# Side-chain replacements in a nanobody against gluconokinase

The target was gluconokinase.

Target sequence: MSQDSAPLVVVMGVSGSGKTTVGRSLAQSLGVPYAEGDDFHPEANVAKMRAGHPLDDEDRRPWLEEIARWLTGHADSGGVVTCSALKRRYRDRLASAAPRVFFLHLDGSPELIAARLTARRGHFMPPDLLRTQYADLEPLGEDETGAAVPIDGTPEETATLAHTAVTSP

Starting nanobody: EVQLVESGGGLVQPGGSLTLSCAASGFPVGTYIMAWYRQAPGKKRELVAAILLEGITKYMDSVKGRFTISRDNAKNSVYLQMNSLRAEDTAVYYCARITFFDFEVSSWGQGTLVTVSS

This is the structural model for those sequences.
Amino acid sequence: MSQDSAPLVVVMGVSGSGKTTVGRSLAQSLGVPYAEGDDFHPEANVAKMRAGHPLDDEDRRPWLEEIARWLTGHADSGGVVTCSALKRRYRDRLASAAPRVFFLHLDGSPELIAARLTARRGHFMPPDLLRTQYADLEPLGEDETGAAVPIDGTPEETATLAHTAVTSP
Amino acid sequence: EVQLVESGGGLVQPGGSLTLSCAASGFPVGTYIMAWYRQAPGKKRELVAAILLEGITKYMDSVKGRFTISRDNAKNSVYLQMNSLRAEDTAVYYCARITFFDFEVSSWGQGTLVTVSS
């Protein structure tokens, strides 16, 4: 039974998949620090979104670098950070900073996510955000460290599945 | 540490008014979407009002024209002015922080009870 490093996890997925709720629950159950990935956006990205303009890959680079720095700083202690991380090259950058990072993909169909957003009165999501995110989503490859977890159940059931996926031998 | 503390709930007669306050700490309220949700007994939690980074406000249909959300960056606080209250507005009201890039609730307050009753 090894305890030389606590889990280091990126909770990924499209908007509405429950990254923050599951990520906080997971960090608590694993006993590791939690970070909200949106907190790492530079002022320029906030300003661009405030002006109503979408972010491109160049805008995301400094954001991903800050998340990468957080992962490096928690390589030994473990931690959970949320990050959509939809494209493989984003995940590759994060993994290069902490090779043992586990990508936990909260995996749901567009129909399920849309239904949940309707039930939560998803008035604030831009009309095409979900379509754009699913177009960007590159599923975890066989060579990546991680797992996809279905989100069909309750948040508690999803958090339990997440914990099991992260702690499985 | 992020904290959201609601206050201002209470008992009010139909047609009355209340102002809810949400004191935030651990982050500037201007960097997230801030919102009020409510939950009546036996019902699911529902969005009442939100204020976006650019100051645009959104409301559920049943409260439009009666409720006003506002934000005071200097006091790091969010408010919900509730006018023309009705019995169906009775609920626990929660302040919420919503991530501006993923539109997910990242933090909830503990709630403040509003009871509208004669």

All structures and binding effects here are model predictions, and experiments might show otherwise.

## p.Glu54Asn/p.Phe100His

The modelled interface improved with p.Glu54Asn/p.Phe100His, and this mutant became the reference, the design to beat. In CDR3, Phe100 had only grazed target Asp38 and Met49, whereas His100 packed against both and made a backbone hydrogen bond to Asp38. Position 54 in CDR2 stayed in marginal contact with target Arg50. Neither replacement was tested alone.

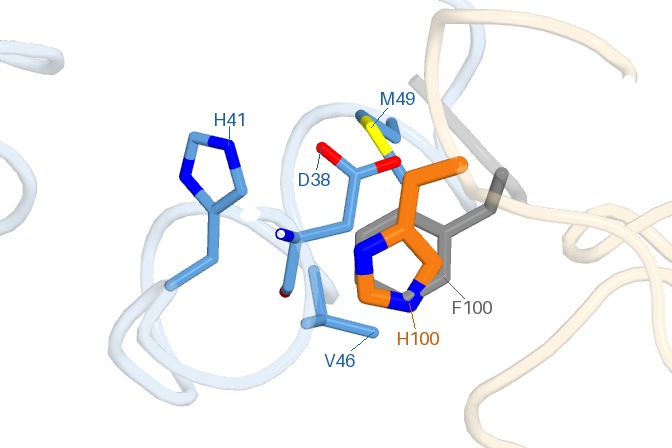
Position 100 in p.Phe100His, with the old side chain gray, the new one orange, and target Asp38, His41, Val46 and Met49 blue. Here and below, any dashes link polar atoms that lie close in one sampled model; the discussion ignores those that don't recur across predictions.

## p.Phe103Pro

The replacement p.Phe103Pro brought a large predicted loss. The binder's Phe103 had rested against target Phe124, Met125 and Leu129, and the mutant could not be placed reliably. Proline probably covered too little of this hydrophobic patch and may have distorted CDR3.

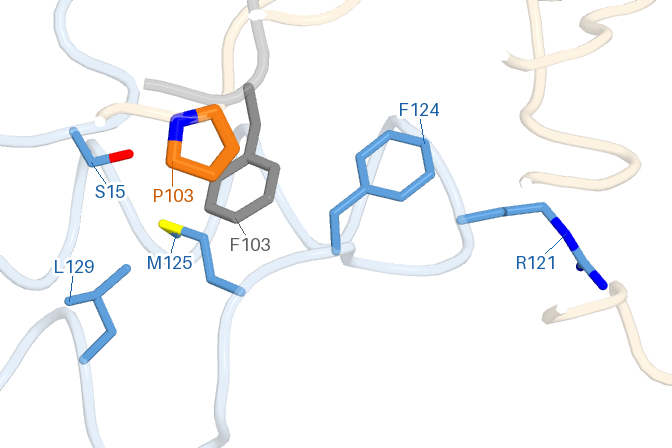
The p.Phe103Pro site beside target Phe124, Met125 and Leu129.

## p.Glu104Lys

The calculation strongly disfavored p.Glu104Lys. Glu104 in CDR3 had hydrogen-bonded to the target backbone from Gly18 through Thr21, and no dependable pose emerged with lysine. Backbone NH groups suit a carboxylate, so a positive side chain unable to accept their hydrogen bonds was a likely mismatch.

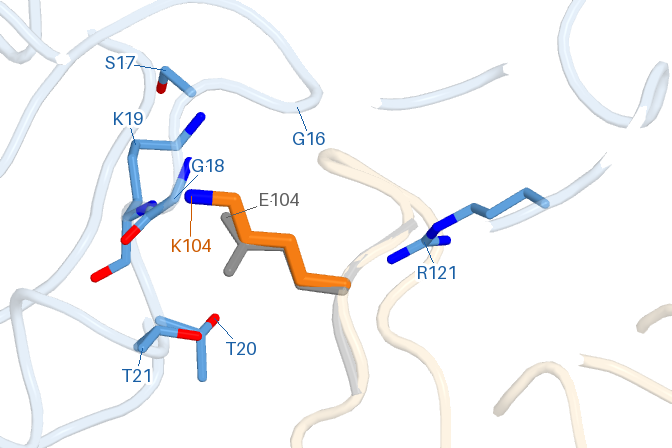
The p.Glu104Lys mutant laid onto the earlier pose, near target Gly16 through Thr21.

## p.Phe101Asp

A predicted gain made p.Phe101Asp the new reference. This CDR3 position gave up packing against target Asp38, His41, Met49 and Leu55, kept its backbone hydrogen bonds to Ser15 and Asp38, and formed a salt bridge with Lys19. The binder's Asp102 also gained hydrogen bonds to the backbone of target Gly16 and Ser17. These polar contacts apparently outweighed both the lost packing and the nearby negative charge of target Asp38.

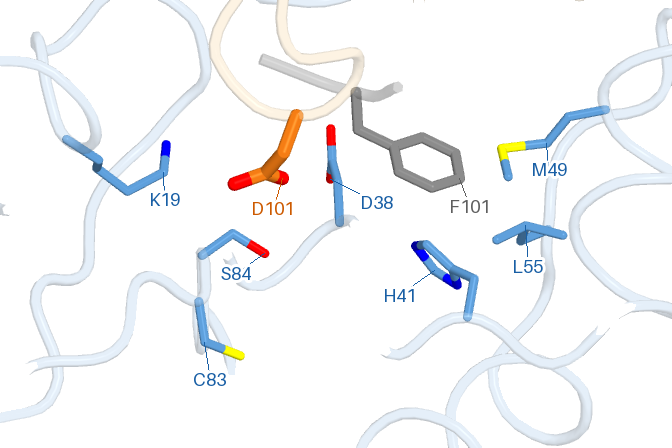
The p.Phe101Asp site among target Lys19, Asp38, His41, Met49 and Leu55.

## p.Asp102Thr

With p.Asp102Thr, the nanobody was expected to be a weaker binder. Its Asp102 had hydrogen-bonded to the target backbone from Gly16 through Lys19 and formed a salt bridge with Lys19. Threonine kept only a main-chain bond to Gly16 and packing against Lys19, suggesting that the carboxylate mattered.

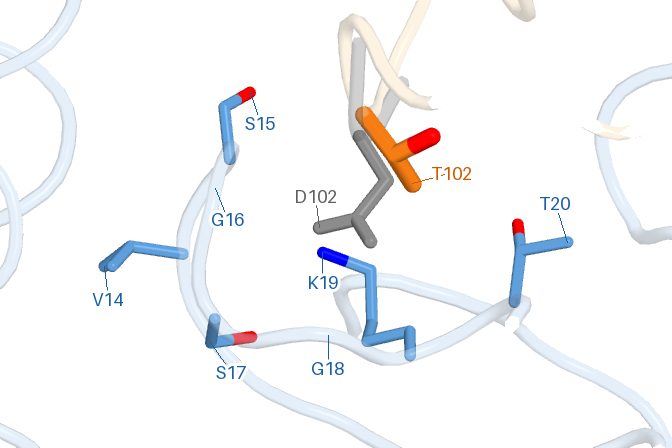
The p.Asp102Thr site alongside target Val14 through Thr20.

## p.Thr31Asn/p.Phe103Leu

The prediction was essentially unchanged by p.Thr31Asn/p.Phe103Leu, so the reference stood. In CDR1, Asn31 kept contact with target Val46 and added a hydrogen bond to Arg50. Leu103 still met target Ser15, Met125 and Leu129 but lost Phe124, and the binder's Asp101 lost its salt bridge. Gains and losses may have cancelled.

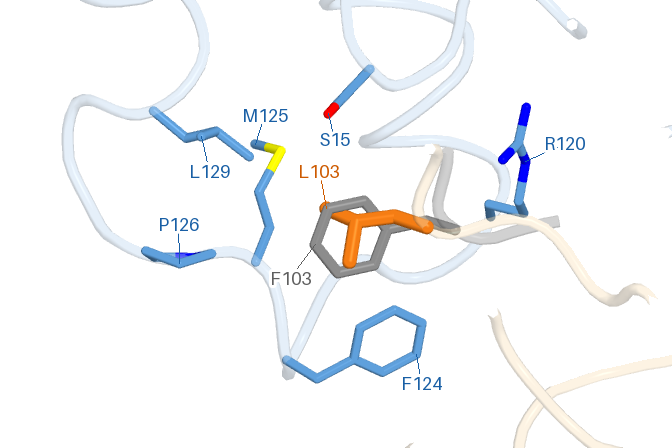
The p.Phe103Leu site near target Ser15, Phe124, Met125 and Leu129.

## p.Lys58Gln/p.Phe103Leu

The modelled interface deteriorated with p.Lys58Gln/p.Phe103Leu. Gln58 in CDR2 lay against target Phe124, as lysine had. Leu103 this time touched target Leu117 and Phe124, losing Ser15, Met125 and Leu129. Leucine may sit less consistently than phenylalanine, but its effect could not be separated from that of Gln58.

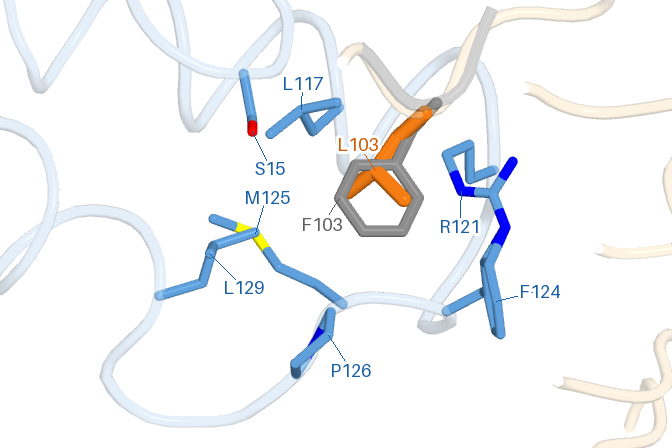
The p.Phe103Leu site with target Leu117, Phe124, Met125 and Leu129.

## p.Ile33Leu/p.Ile98Leu

The calculation was indifferent to p.Ile33Leu/p.Ile98Leu, and the pair was not kept. Binder position 33 remained at the fringe of target Phe124, while Leu98 made fuller contact with that ring. Other contacts came and went, including the loss of packing between binder Tyr32 and target Asp38.

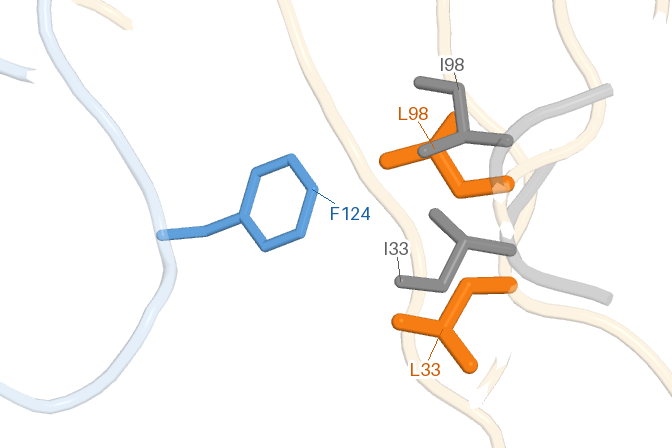
The p.Ile33Leu/p.Ile98Leu sites around target Phe124.

## p.Asp102Gln

By the model, p.Asp102Gln was less likely to bind. Glutamine kept the main-chain bond to target Gly16 and hydrogen-bonded to Lys19, but lost the salt bridge and aspartate's side-chain bonds to the target backbone. As with threonine, a neutral polar group seemed a poor substitute for the charge.

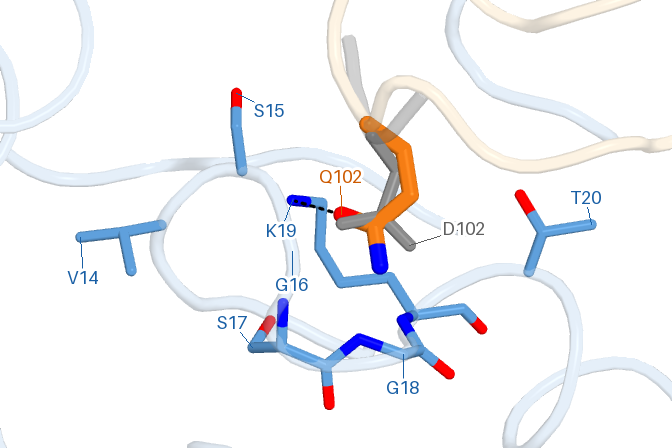
The p.Asp102Gln site next to target Val14 through Thr20.

## p.Ser106Tyr

The calculation favored p.Ser106Tyr, which was carried into the reference. This CDR3 position retained its backbone hydrogen bond to target Arg24, and the ring added packing against Arg24, Tyr34 and Glu36. The binder's Arg97 also no longer sat close to the like charge of target Arg24. Broader contact and reduced repulsion could both have helped.

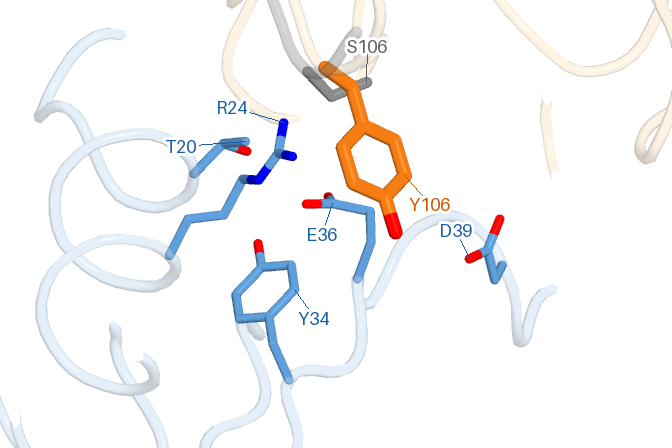
The p.Ser106Tyr site facing target Arg24, Tyr34 and Glu36.

## p.Tyr32Asn

A predicted loss followed p.Tyr32Asn. Tyr32 in CDR1 had leaned on target Asp38 and hydrogen-bonded to Asp39, while asparagine, probably too short, made no lasting contact. A new salt bridge from binder Arg97 to target Asp39 did not make up the difference.

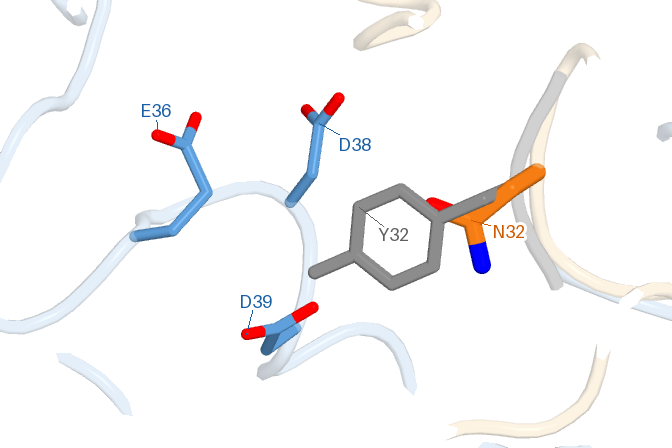
The p.Tyr32Asn site beside target Glu36, Asp38 and Asp39.

## p.Gly30Ser/p.His100Phe

The p.Gly30Ser/p.His100Phe mutant was expected to be a stronger binder and took over as the reference. Ser30 preserved glycine's backbone hydrogen bond to target Arg50. Phe100 kept histidine's contacts with target Asp38 and Met49 and added His41, while binder Tyr106 gained packing against target Asp39.

Position 100 was thus back to its starting residue. The ring may have fitted better once the neighboring Phe101 had become aspartate, though Ser30 could also have contributed.

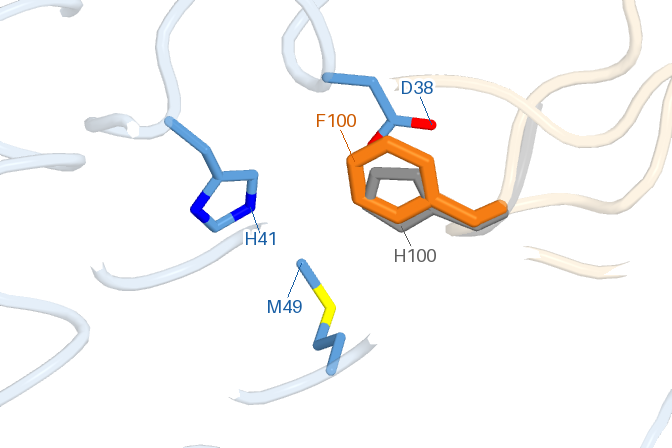
The p.His100Phe site among target Asp38, His41 and Met49.

## p.Asn54Tyr/p.Glu104Thr

With p.Asn54Tyr/p.Glu104Thr, the modelled interface deteriorated sharply. Tyr54 exchanged contact with target Arg50 for Met49 and the stretch from Gly52 through Leu55. Thr104 lost glutamate's packing against target Gly18 and its hydrogen bonds to Thr21, and CDR1 contacts shifted too. Losing the carboxylate was a plausible cause, consistent with p.Glu104Lys, although the tyrosine may have shared the blame.

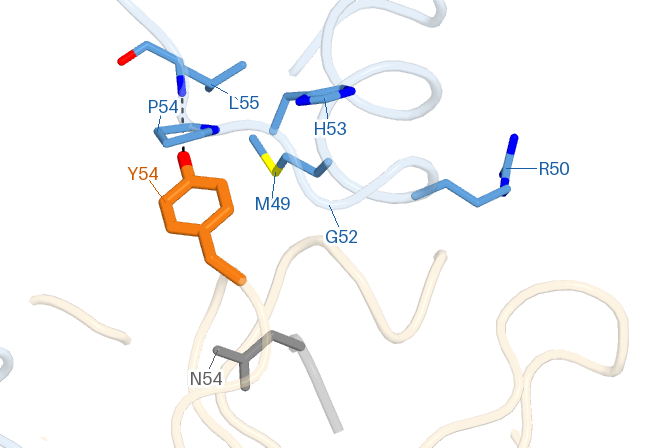
The p.Asn54Tyr site near target Met49, Arg50 and Gly52 through Leu55.

## p.Tyr32Arg

The replacement p.Tyr32Arg was disfavored by the calculation. Binder Arg32 and Arg97 both formed salt bridges with target Asp39, but Tyr32's packing against Asp38 and hydrogen bonds to Asp39 disappeared, as did binder Tyr106's contacts with Asp39. Even beside acidic residues, tyrosine's fit seemed worth more than an opposite charge.

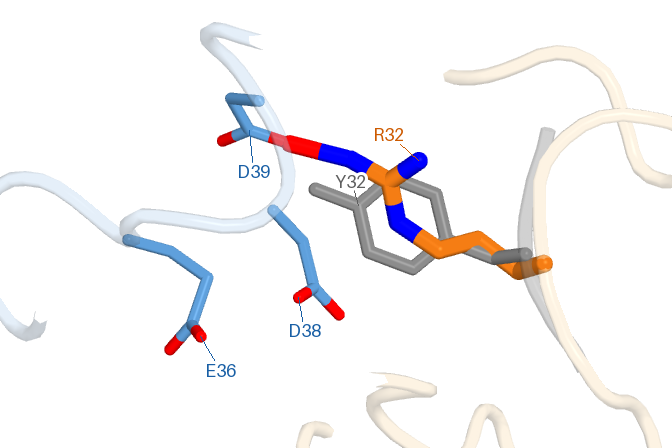
The p.Tyr32Arg site with target Glu36, Asp38 and Asp39.

## p.Asp102Leu/p.Phe103His

The model judged p.Asp102Leu/p.Phe103His far less likely to bind and found no convincing placement for it. Leucine removed the carboxylate that had engaged target Gly16 through Lys19, while histidine made the ring that had met Phe124, Met125 and Leu129 more polar. Either or both could have been responsible.

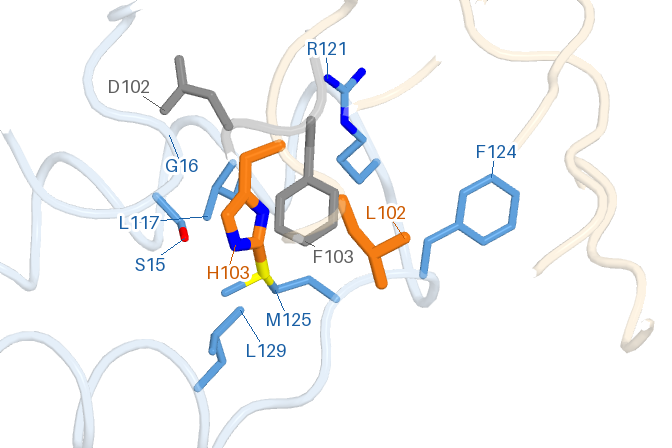
The p.Asp102Leu/p.Phe103His sites with target Ser15, Gly16, Phe124, Met125 and Leu129.

## p.Thr31Phe

Predicted binding held about level with p.Thr31Phe, which was not retained. Phe31 kept threonine's contact with target Val46 and also reached His41. The contacts did not explain why the extra packing brought no benefit.

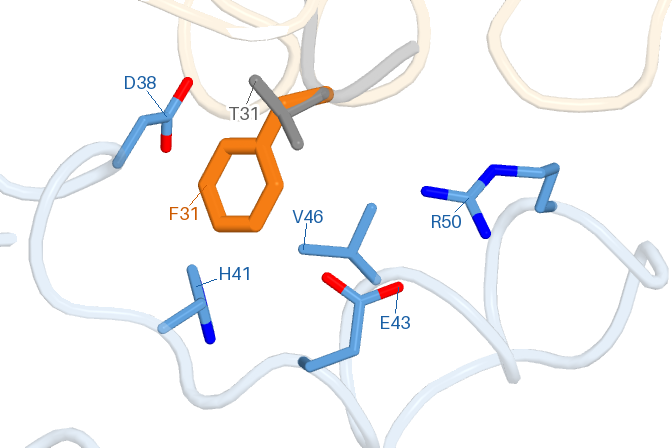
The p.Thr31Phe site beside target His41 and Val46.

## The final design

The best design in the series carried p.Gly30Ser/p.Glu54Asn/p.Phe101Asp/p.Ser106Tyr. The calculation favored it over the start by a wide margin, with moderate confidence in its modelled interface.

Final sequence: EVQLVESGGGLVQPGGSLTLSCAASGFPVSTYIMAWYRQAPGKKRELVAAILLNGITKYMDSVKGRFTISRDNAKNSVYLQMNSLRAEDTAVYYCARITFDDFEVYSWGQGTLVTVSS

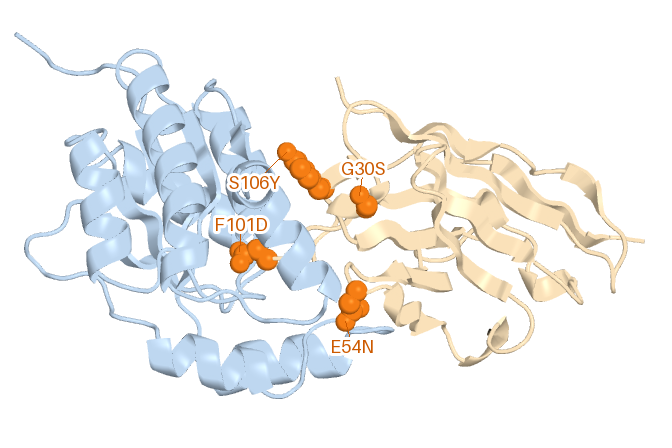
The whole final complex, with the target pale blue, the binder pale orange, and side chains that differ from the start as orange spheres.

## What gluconokinase wants from a binder

The predictions favored an acidic CDR3 against the target's Ser15 to Thr21 segment. Binder Asp101 and Asp102 paired with target Lys19, while Asp102 and Glu104 accepted hydrogen bonds from the target backbone.

Around this center, they favored aromatic side chains. Binder Phe103 covered target Phe124, Met125 and Leu129, with the nanobody's Leu47, Ala50, Leu52 and Ile98 also surrounding Phe124. Binder Tyr32 and Tyr106 combined packing with hydrogen bonds to target Asp39. Phe100 sat against target His41 and Met49, though its contribution was never isolated. Binder positions 31, 33 and 98 appeared tolerant of the replacements tried.

The predictions argued against removing the negative charge at binder position 102 or 104, putting proline at 103, or trading Tyr32 for asparagine or arginine. A new contact elsewhere did not offset those losses.